User: A tryptophan sits amid the largely helical binding site of this target, a WXG100 family type VII secretion target from Nocardia. What does that surface want from a minibinder?

Target: MSDEVGFSPEQLQAGIDRLNSLHTTLVDAASAIDRAHTDLQSTWTGPAATSMNDLWRREFDTLTPLFGQLEDMAAKLAAAKTALQQQDNDNSAAVTETAPAPTPEA

Starting binder: MSLAKELMKVLDKIESTSSRKKFVKELGEYVKEFEKDNPDYEKYAKEFLKLLAKLDAKDEIRKIRSLFKKIL

The predicted pose of the binder on its target:
């Protein structure tokens, strides 16, 4: 039963690490697909090739902003972790060091 | 507005772009069409589908949700 903030700093760091790993995996996979697709498109032409290209372009354009949002979330959580450790219940200086990254853009 | 809730929304968007099940199916159909006319490219087609599976990342997303559910 959670009676604290819900995370220890170590649990929070583990989550941050997994978020960064997810981000890297997704970016690397999408980039690898894009390169393979580009290579294929240099030799494959015709209506089927065009349709596949349109589908991939649409998916890639949809995913890329989400990768950015995931990176932003990891940065915000890292800032929150730093604030919690720094705070030790007496200081919430979350604004000073990480203001650019955790600025509420949304 | 908790960061965990904000994170869940981002994960929801990534997972719902996981019309990926549907996306992988549609690309699979194009890959079959491509392979029909281009047997030498079967390796590219298979690698493409393997990389698409990594984009799904469903197991890793589930682990992340589990870690952060306590904050919600």
């Amino acid at each position: 039963m959670s009676d604290e903030v819900g995370f220890s700093p170590e649990q929070l760091q583990a989550g941050i690490d997994r978020l960064n790993s997810l981000h890297t995996t997704l970016v690397d996979a999408a980039s690898a697909i894009d390169r393979a697709h580009t290579d294929l498109q240099s030799t494959w032409t015709g209506p089927a090739a065009t349709s596949m290209n349109d589908l991939w372009r649409r998916e890639f354009d949809t995913l890329t902003p989400l990768f950015g949002q995931l990176e932003d979330m990891a940065a915000k959580l890292a800032a929150a972790k730093t604030a919690l450790q720094q705070q030790d219940n007496d200081n919430s200086a979350a604004v000073t060091e990480t203001a650019p990254a955790p600025t509420p853009e949304a | 507005m908790s960061l965990a809730k904000e994170l869940m929304k981002v994960l929801d968007k990534i997972e719902s772009t996981s019309s990926r099940k549907k996306f992988v199916k549609e690309l699979g159909e194009y890959v079959k069409e491509f392979e029909k006319d281009n047997p030498d490219y079967e390796k590219y087609a298979k690698e493409f589908l393997k990389l698409l599976a990594k984009l799904d990342a469903k197991d890793e997303i589930r682990k992340i949700r589990s870690l952060f559910k306590k904050i919600l």

Reply: That tryptophan, the target's Trp56, belongs to a mostly hydrophobic surface contacted by all four binder helices. All structures here, and all verdicts on binding, are computed rather than measured.

User: The first candidate is E26V/L27F, in helix 2. Binder Glu26 grazes target Leu55, and binder Leu27 rests on target Met52. What happens?

Reply: Predicted binding is about level, so the starting design stays. Val26 packs against target Leu55 and Phe27 keeps Met52. Nearby contacts are both made and lost, perhaps cancelling out.

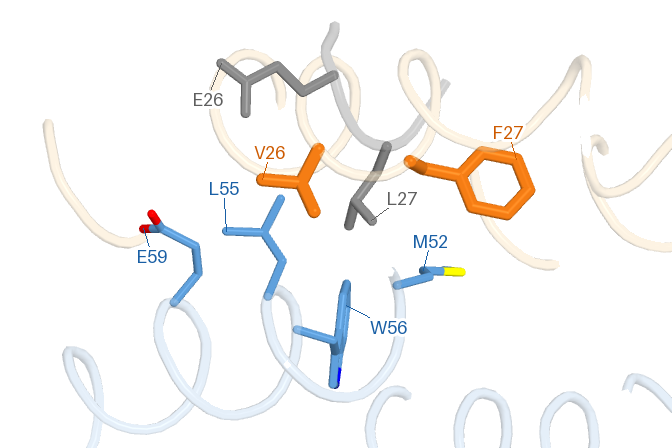
E26V/L27F beside target Met52, Leu55, Trp56 and Glu59, with old side chains gray, new ones orange and target residues blue. Only one of the repeated predictions is pictured each time, with dashes for its possible hydrogen bonds; the text follows the consensus of the predictions, so the two can differ.

User: What about F23R? In helix 2, binder Phe23 lies against target Leu55, Trp56 and Glu59.

Reply: It underperforms in silico and is dropped. No reliable pose emerges, but arginine probably cannot replace a ring's packing against leucine and tryptophan, even with an acid nearby.

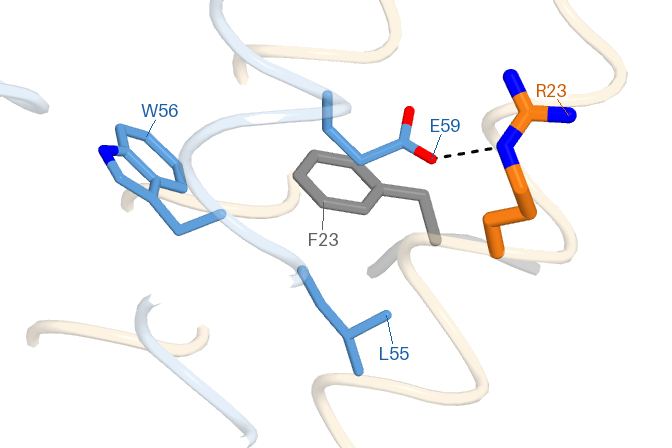
F23R with target Leu55, Trp56 and Glu59.

User: And L7V/Y41L? Leu7 in binder helix 1 touches target Leu19 and Met73, while the binder's loop residue Tyr41 meets target Leu40 and hydrogen-bonds to Thr43.

Reply: The pair gives a predicted loss, with uncertain geometry. Valine may be too short for its hydrophobic partners, though the two effects cannot be separated.

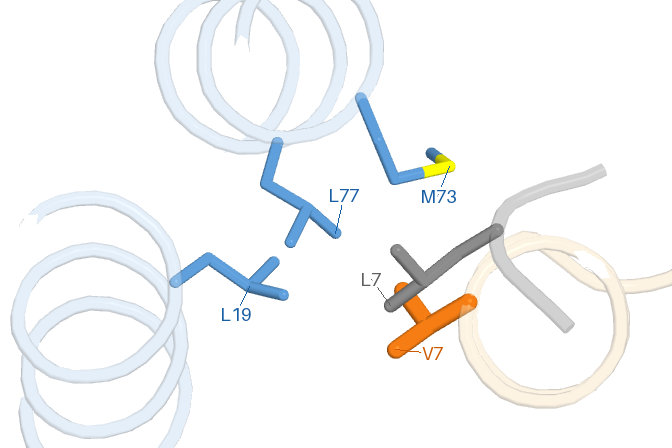
L7V with target Leu19, Met73 and Leu77.

User: I14W/F23M/I64F spans three helices. Binder Ile14 contacts target Leu66 and Leu70, Phe23 the target's Trp56 patch, and Ile64 target Arg18, Leu19 and Leu22. How does it fare?

Reply: It is a poorer predicted binder and cannot be placed with confidence. Reshaping three packed side chains may spoil the fit.

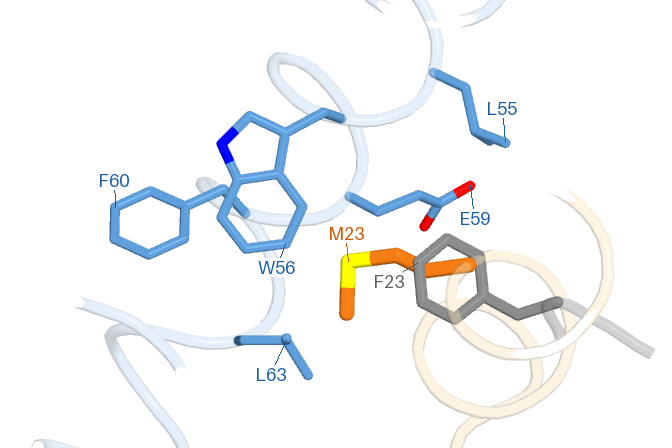
F23M near target Leu55, Trp56, Glu59 and Leu63.

User: E60R reverses a charge in helix 4, where binder Glu60 forms a salt bridge with target Arg18 and touches Leu22. The result?

Reply: A predicted loss. The new contacts are unresolved, but repulsion from target Arg18 is a plausible cause.

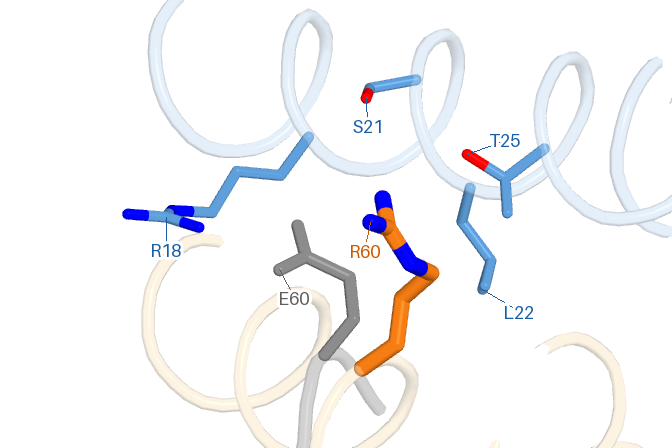
E60R, laid onto the earlier pose, with target Arg18, Ser21 and Leu22.

User: How about L27R/F34L/L55W? Binder Leu27 meets target Met52, Phe34 meets target Leu40 and Trp44, and Leu55, in helix 3, sits among target Ile33, Trp56, Leu63 and Phe67.

Reply: This candidate underperforms in silico and has no dependable pose, so the start remains the running best. A charge against methionine, a lost ring or an oversized tryptophan could each contribute.

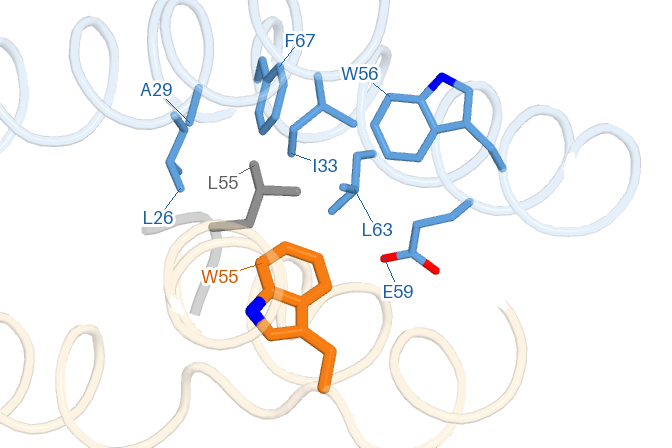
L55W, laid onto the earlier pose, among target Ile33, Trp56, Leu63 and Phe67.

User: What does L67Y do? Binder Leu67, in helix 4, leans on target Arg18.

Reply: It outperforms the start in silico and becomes the running best. Tyr67 hydrogen-bonds to the backbone of target Gln11 and covers Ala14 and Gly15. Those small residues probably leave room for a flat ring whose hydroxyl can reach the main chain. Binder Ile61 and Leu72 also gain contacts, and binder Lys63 no longer sits near the like-charged target Arg18.

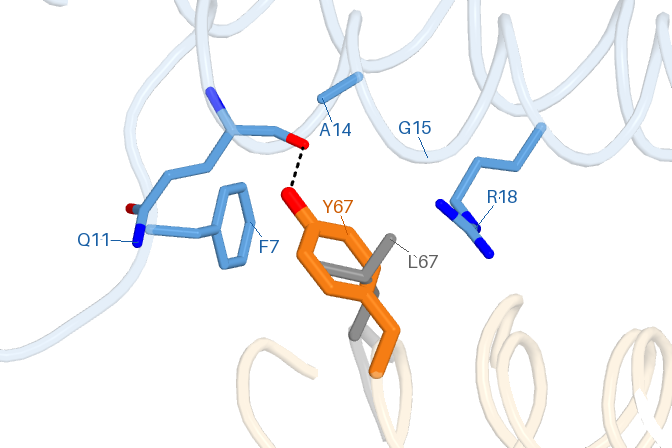
L67Y with target Gln11, Ala14, Gly15 and Arg18.

User: And L52A, in helix 3, where binder Leu52 touches target Ile33?

Reply: Predicted binding hardly moves, and the replacement is not kept. Ala52 only brushes Ile33, suggesting that the leucine's contact contributes little.

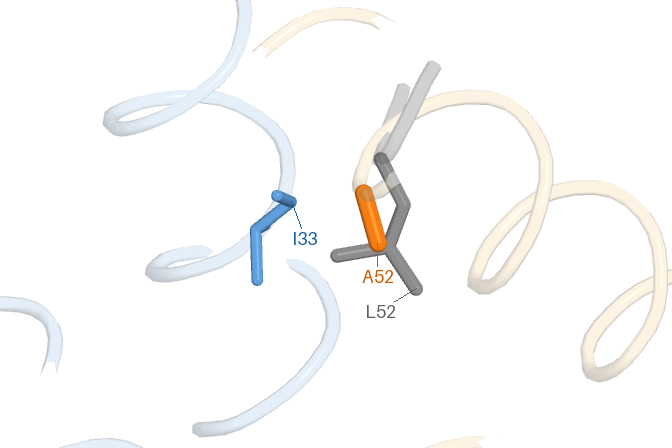
L52A beside target Ile33.

User: Consider E6A/Y67I. Binder Glu6, in helix 1, touches target Met73 and pairs with Lys76, while binder Tyr67 engages target Gln11, Ala14 and Gly15.

Reply: The predicted loss is large, and the pose is undetermined. Alanine cannot form the salt bridge, nor isoleucine the side-chain hydrogen bond, so either or both may be responsible.

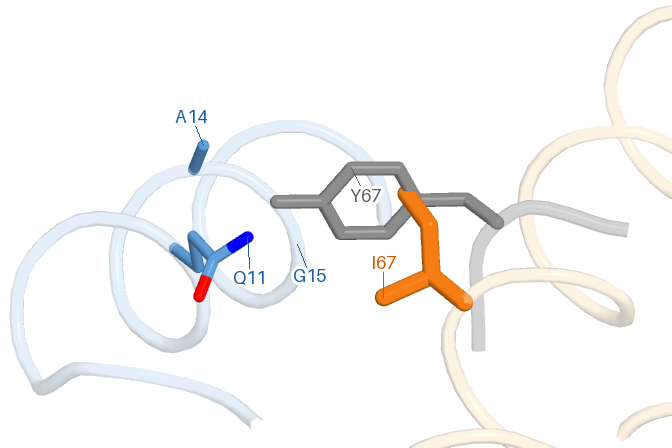
Y67I, laid onto the earlier pose, with target Gln11, Ala14 and Gly15.

User: What of L7Y/Y41V? Binder Leu7 contacts target Leu19 and Met73, and Tyr41 now just skims target Thr43.

Reply: It is a far poorer predicted binder, with no trustworthy placement. Tyrosine may not fit a space suited to leucine, though the loop replacement could also matter.

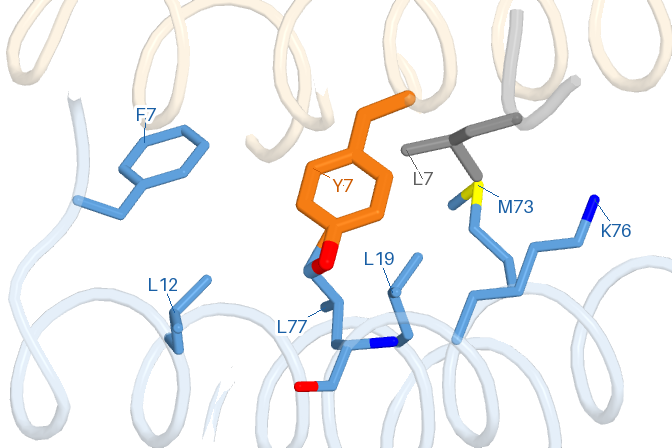
L7Y among target Phe7, Leu12, Leu19 and Met73.

User: And L7W/Y44F? Binder Leu7 has the same partners, while Tyr44, in helix 3, lies on target Ala36 and Leu40 and hydrogen-bonds to Ala36's backbone.

Reply: It underperforms the running best by a wide margin in silico. Without a clear pose, crowding by tryptophan and loss of the tyrosine hydroxyl are only possible explanations.

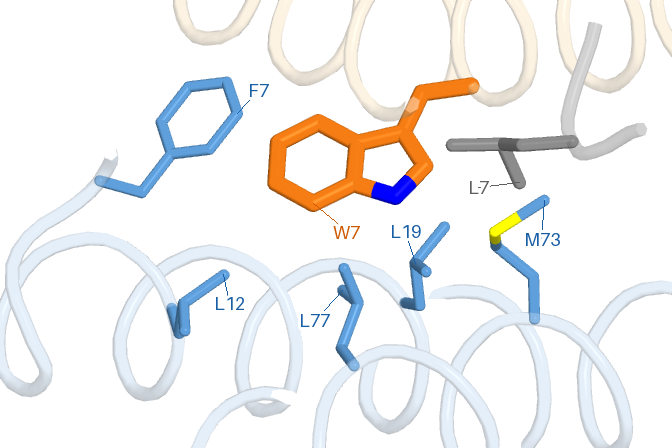
L7W among target Leu12, Leu19, Met73 and Leu77.

User: How does I14Y fare? Binder Ile14, in helix 1, rests on target Leu66 and Leu70.

Reply: It roughly ties in silico, so isoleucine stays. Tyr14 keeps target Leu66 and trades Leu70 for Leu26 and Leu63, while helix 4 loses some packing. The exchange seems to balance.

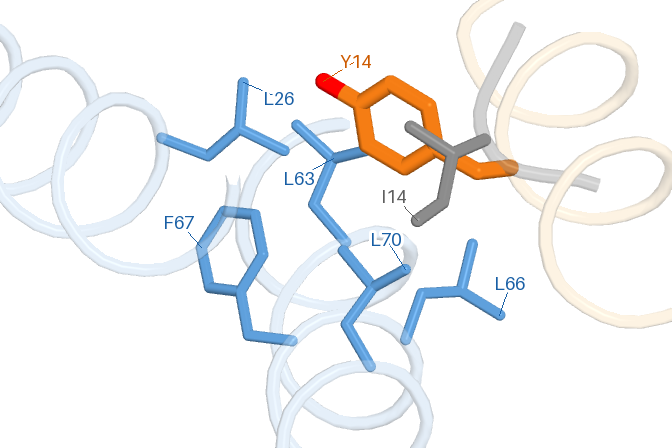
I14Y with target Leu26, Leu63, Leu66 and Leu70.

User: What about T17V/E60Q? In the running best, binder Thr17 in helix 1 has no stable partner, and Glu60 only grazes target Leu22.

Reply: This brings a predicted gain, and both replacements carry forward. Val17 packs against target Thr62, Leu63 and Leu66, while Gln60 hydrogen-bonds to target Ser21 and lies on Leu22. Binder Arg20 also pairs with target Glu59. Swapping hydroxyl for methyl plausibly suits the leucines, and an amide bonds without bringing positive charge near target Arg18, but neither can be credited alone.

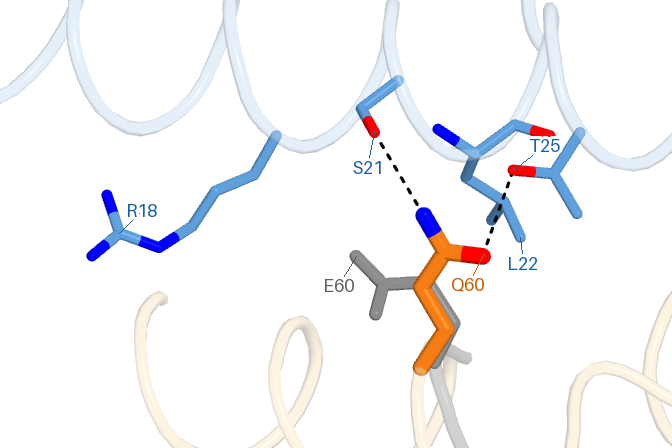
E60Q with target Arg18, Ser21, Leu22 and Thr25.

User: Take S18Y/L55I/A57K. Binder Ser18 lacks a consistent contact, Leu55 meets target Ala30, Ile33, Trp56 and Leu63, and Ala57 lightly touches target Leu22 and Leu26.

Reply: A large predicted loss follows, with no settled pose. Tyrosine's bulk, isoleucine's branching or lysine's charge beside leucines might each disrupt packing.

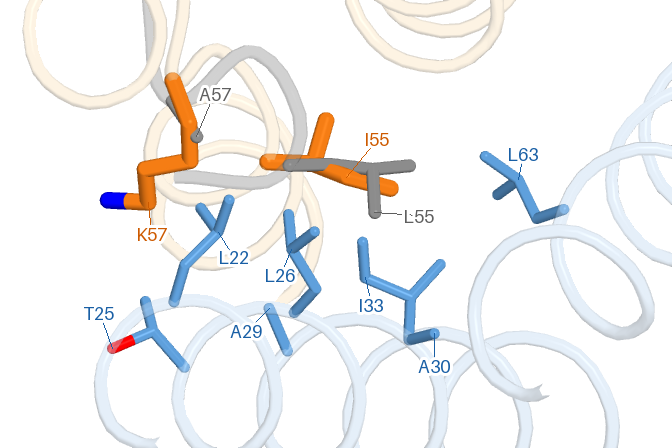
L55I/A57K with target Leu22, Leu26, Ala30, Ile33 and Leu63.

User: And A57V, at that helix 4 alanine beside target Leu22 and Leu26?

Reply: It is a better predicted binder and the new running best. Val57 packs against both leucines, and binder Leu55 adds target Ala29. A slightly larger nonpolar side chain probably fills a gap.

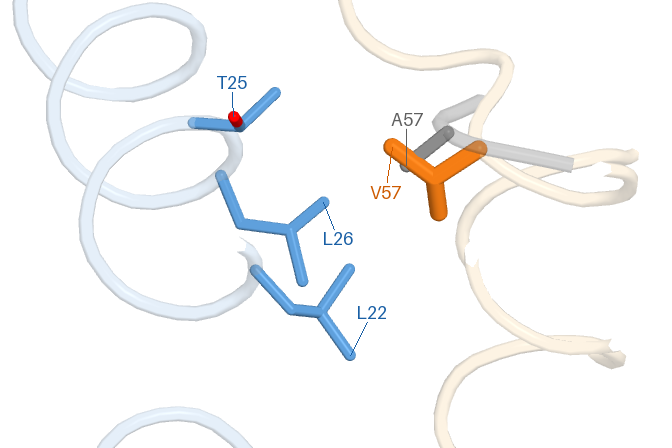
A57V with target Leu22, Thr25 and Leu26.

User: What does S18D do? Binder Ser18, in helix 1, now brushes target Leu26, Glu59 and Leu63.

Reply: It underperforms in silico, so serine stays. Asp18 finds no lasting partner, and binder Val17 loses target Leu66. Near leucines and a glutamate, a small neutral residue may fit better.

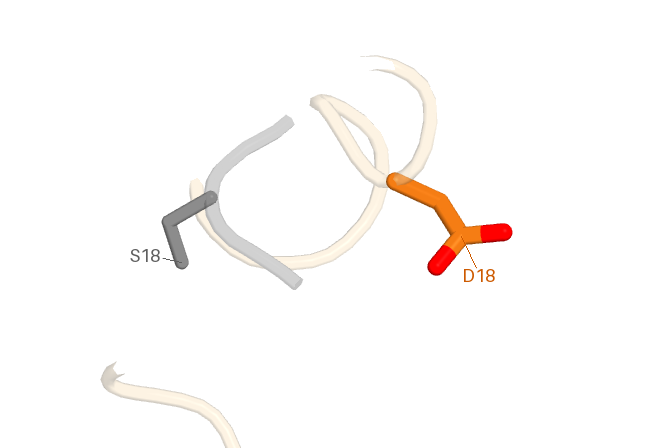
S18D, with the old binder laid onto the new pose and no target residue close enough to draw.

User: How about L27A/Y41L/Y44K? Binder Leu27 touches target Met52, Leu55 and Trp56, Tyr41 skims target Thr43, and Tyr44 lies on target Ala36 and Leu40, hydrogen-bonding to both backbones.

Reply: The trio outperforms the running best in silico and is kept. Ala27 retains only target Met52, and Leu41 still skims Thr43. Lys44 lies along target Asp39 and Leu40, forming a salt bridge with the aspartate, and binder Glu33 reaches target Ala48. The charge pair may outweigh the lost contacts, though its effect is not isolated.

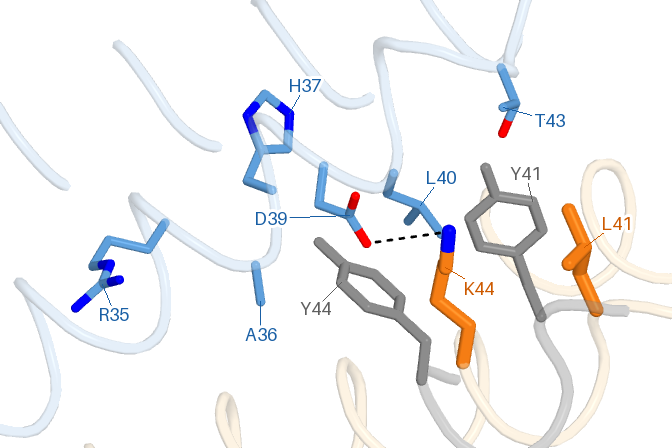
Y41L/Y44K with target Ala36, Asp39, Leu40 and Thr43.

User: And I14V/F34N? Binder Ile14 contacts target Leu66 and Leu70, and Phe34, in helix 2, covers target Leu40 and Trp44.

Reply: The result is a predicted loss, and neither is kept. Val14 retains both leucines, but Asn34 touches only target Trp44. Binder Leu41 picks up target Leu40 and Trp44, while binder Glu33 leaves Ala48. Reduced hydrophobic bulk at either position could explain the outcome.

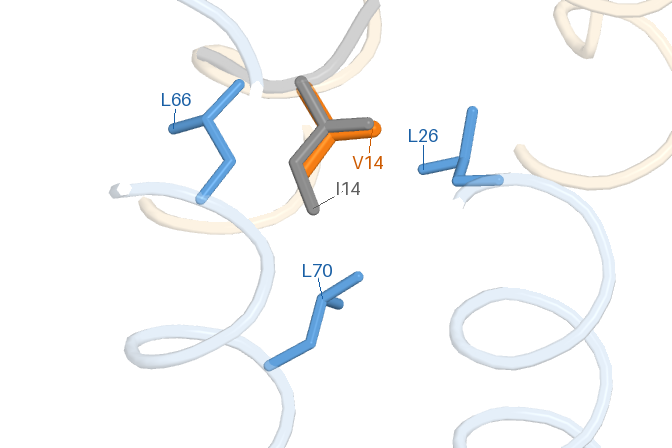
I14V with target Leu26, Leu66 and Leu70.

User: Which design is best overall?

Reply: The one carrying T17V/L27A/Y41L/Y44K/A57V/E60Q/L67Y. It is a far better predicted binder than the start, with a confidently modelled interface.

Its sequence: MSLAKELMKVLDKIESVSSRKKFVKEAGEYVKEFEKDNPDLEKKAKEFLKLLAKLDVKDQIRKIRSYFKKIL

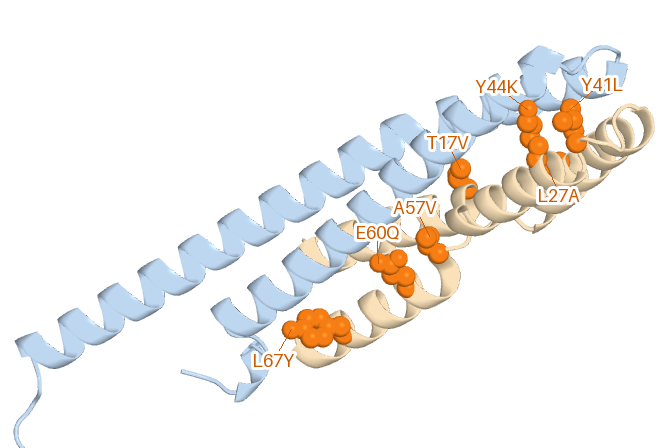
The final complex, with the target pale blue, the binder pale orange and side chains that differ from the start as orange spheres.

User: So what does this target want?

Reply: The predictions favor a broad hydrophobic face, with binder Phe23 and Leu55 around target Trp56, Leu7 against target Leu19 and Met73, Ile14 on target Leu66 and Leu70, and Phe34 on target Leu40 and Trp44. Of these, only Phe23 shows a loss when replaced alone.

They also favor tyrosine at binder position 67, reaching the target backbone, and valine at 57 against the target's leucines. Combined replacements support valine at 17, glutamine at 60 and lysine at 44, opposite target Asp39. Binder positions 27 and 52 appear more forgiving.

The predictions disfavor arginine at binder positions 23 and 60 and aspartate at 18. Less certainly, they argue against resizing Leu7, reshaping Leu55 or putting a charge at 57.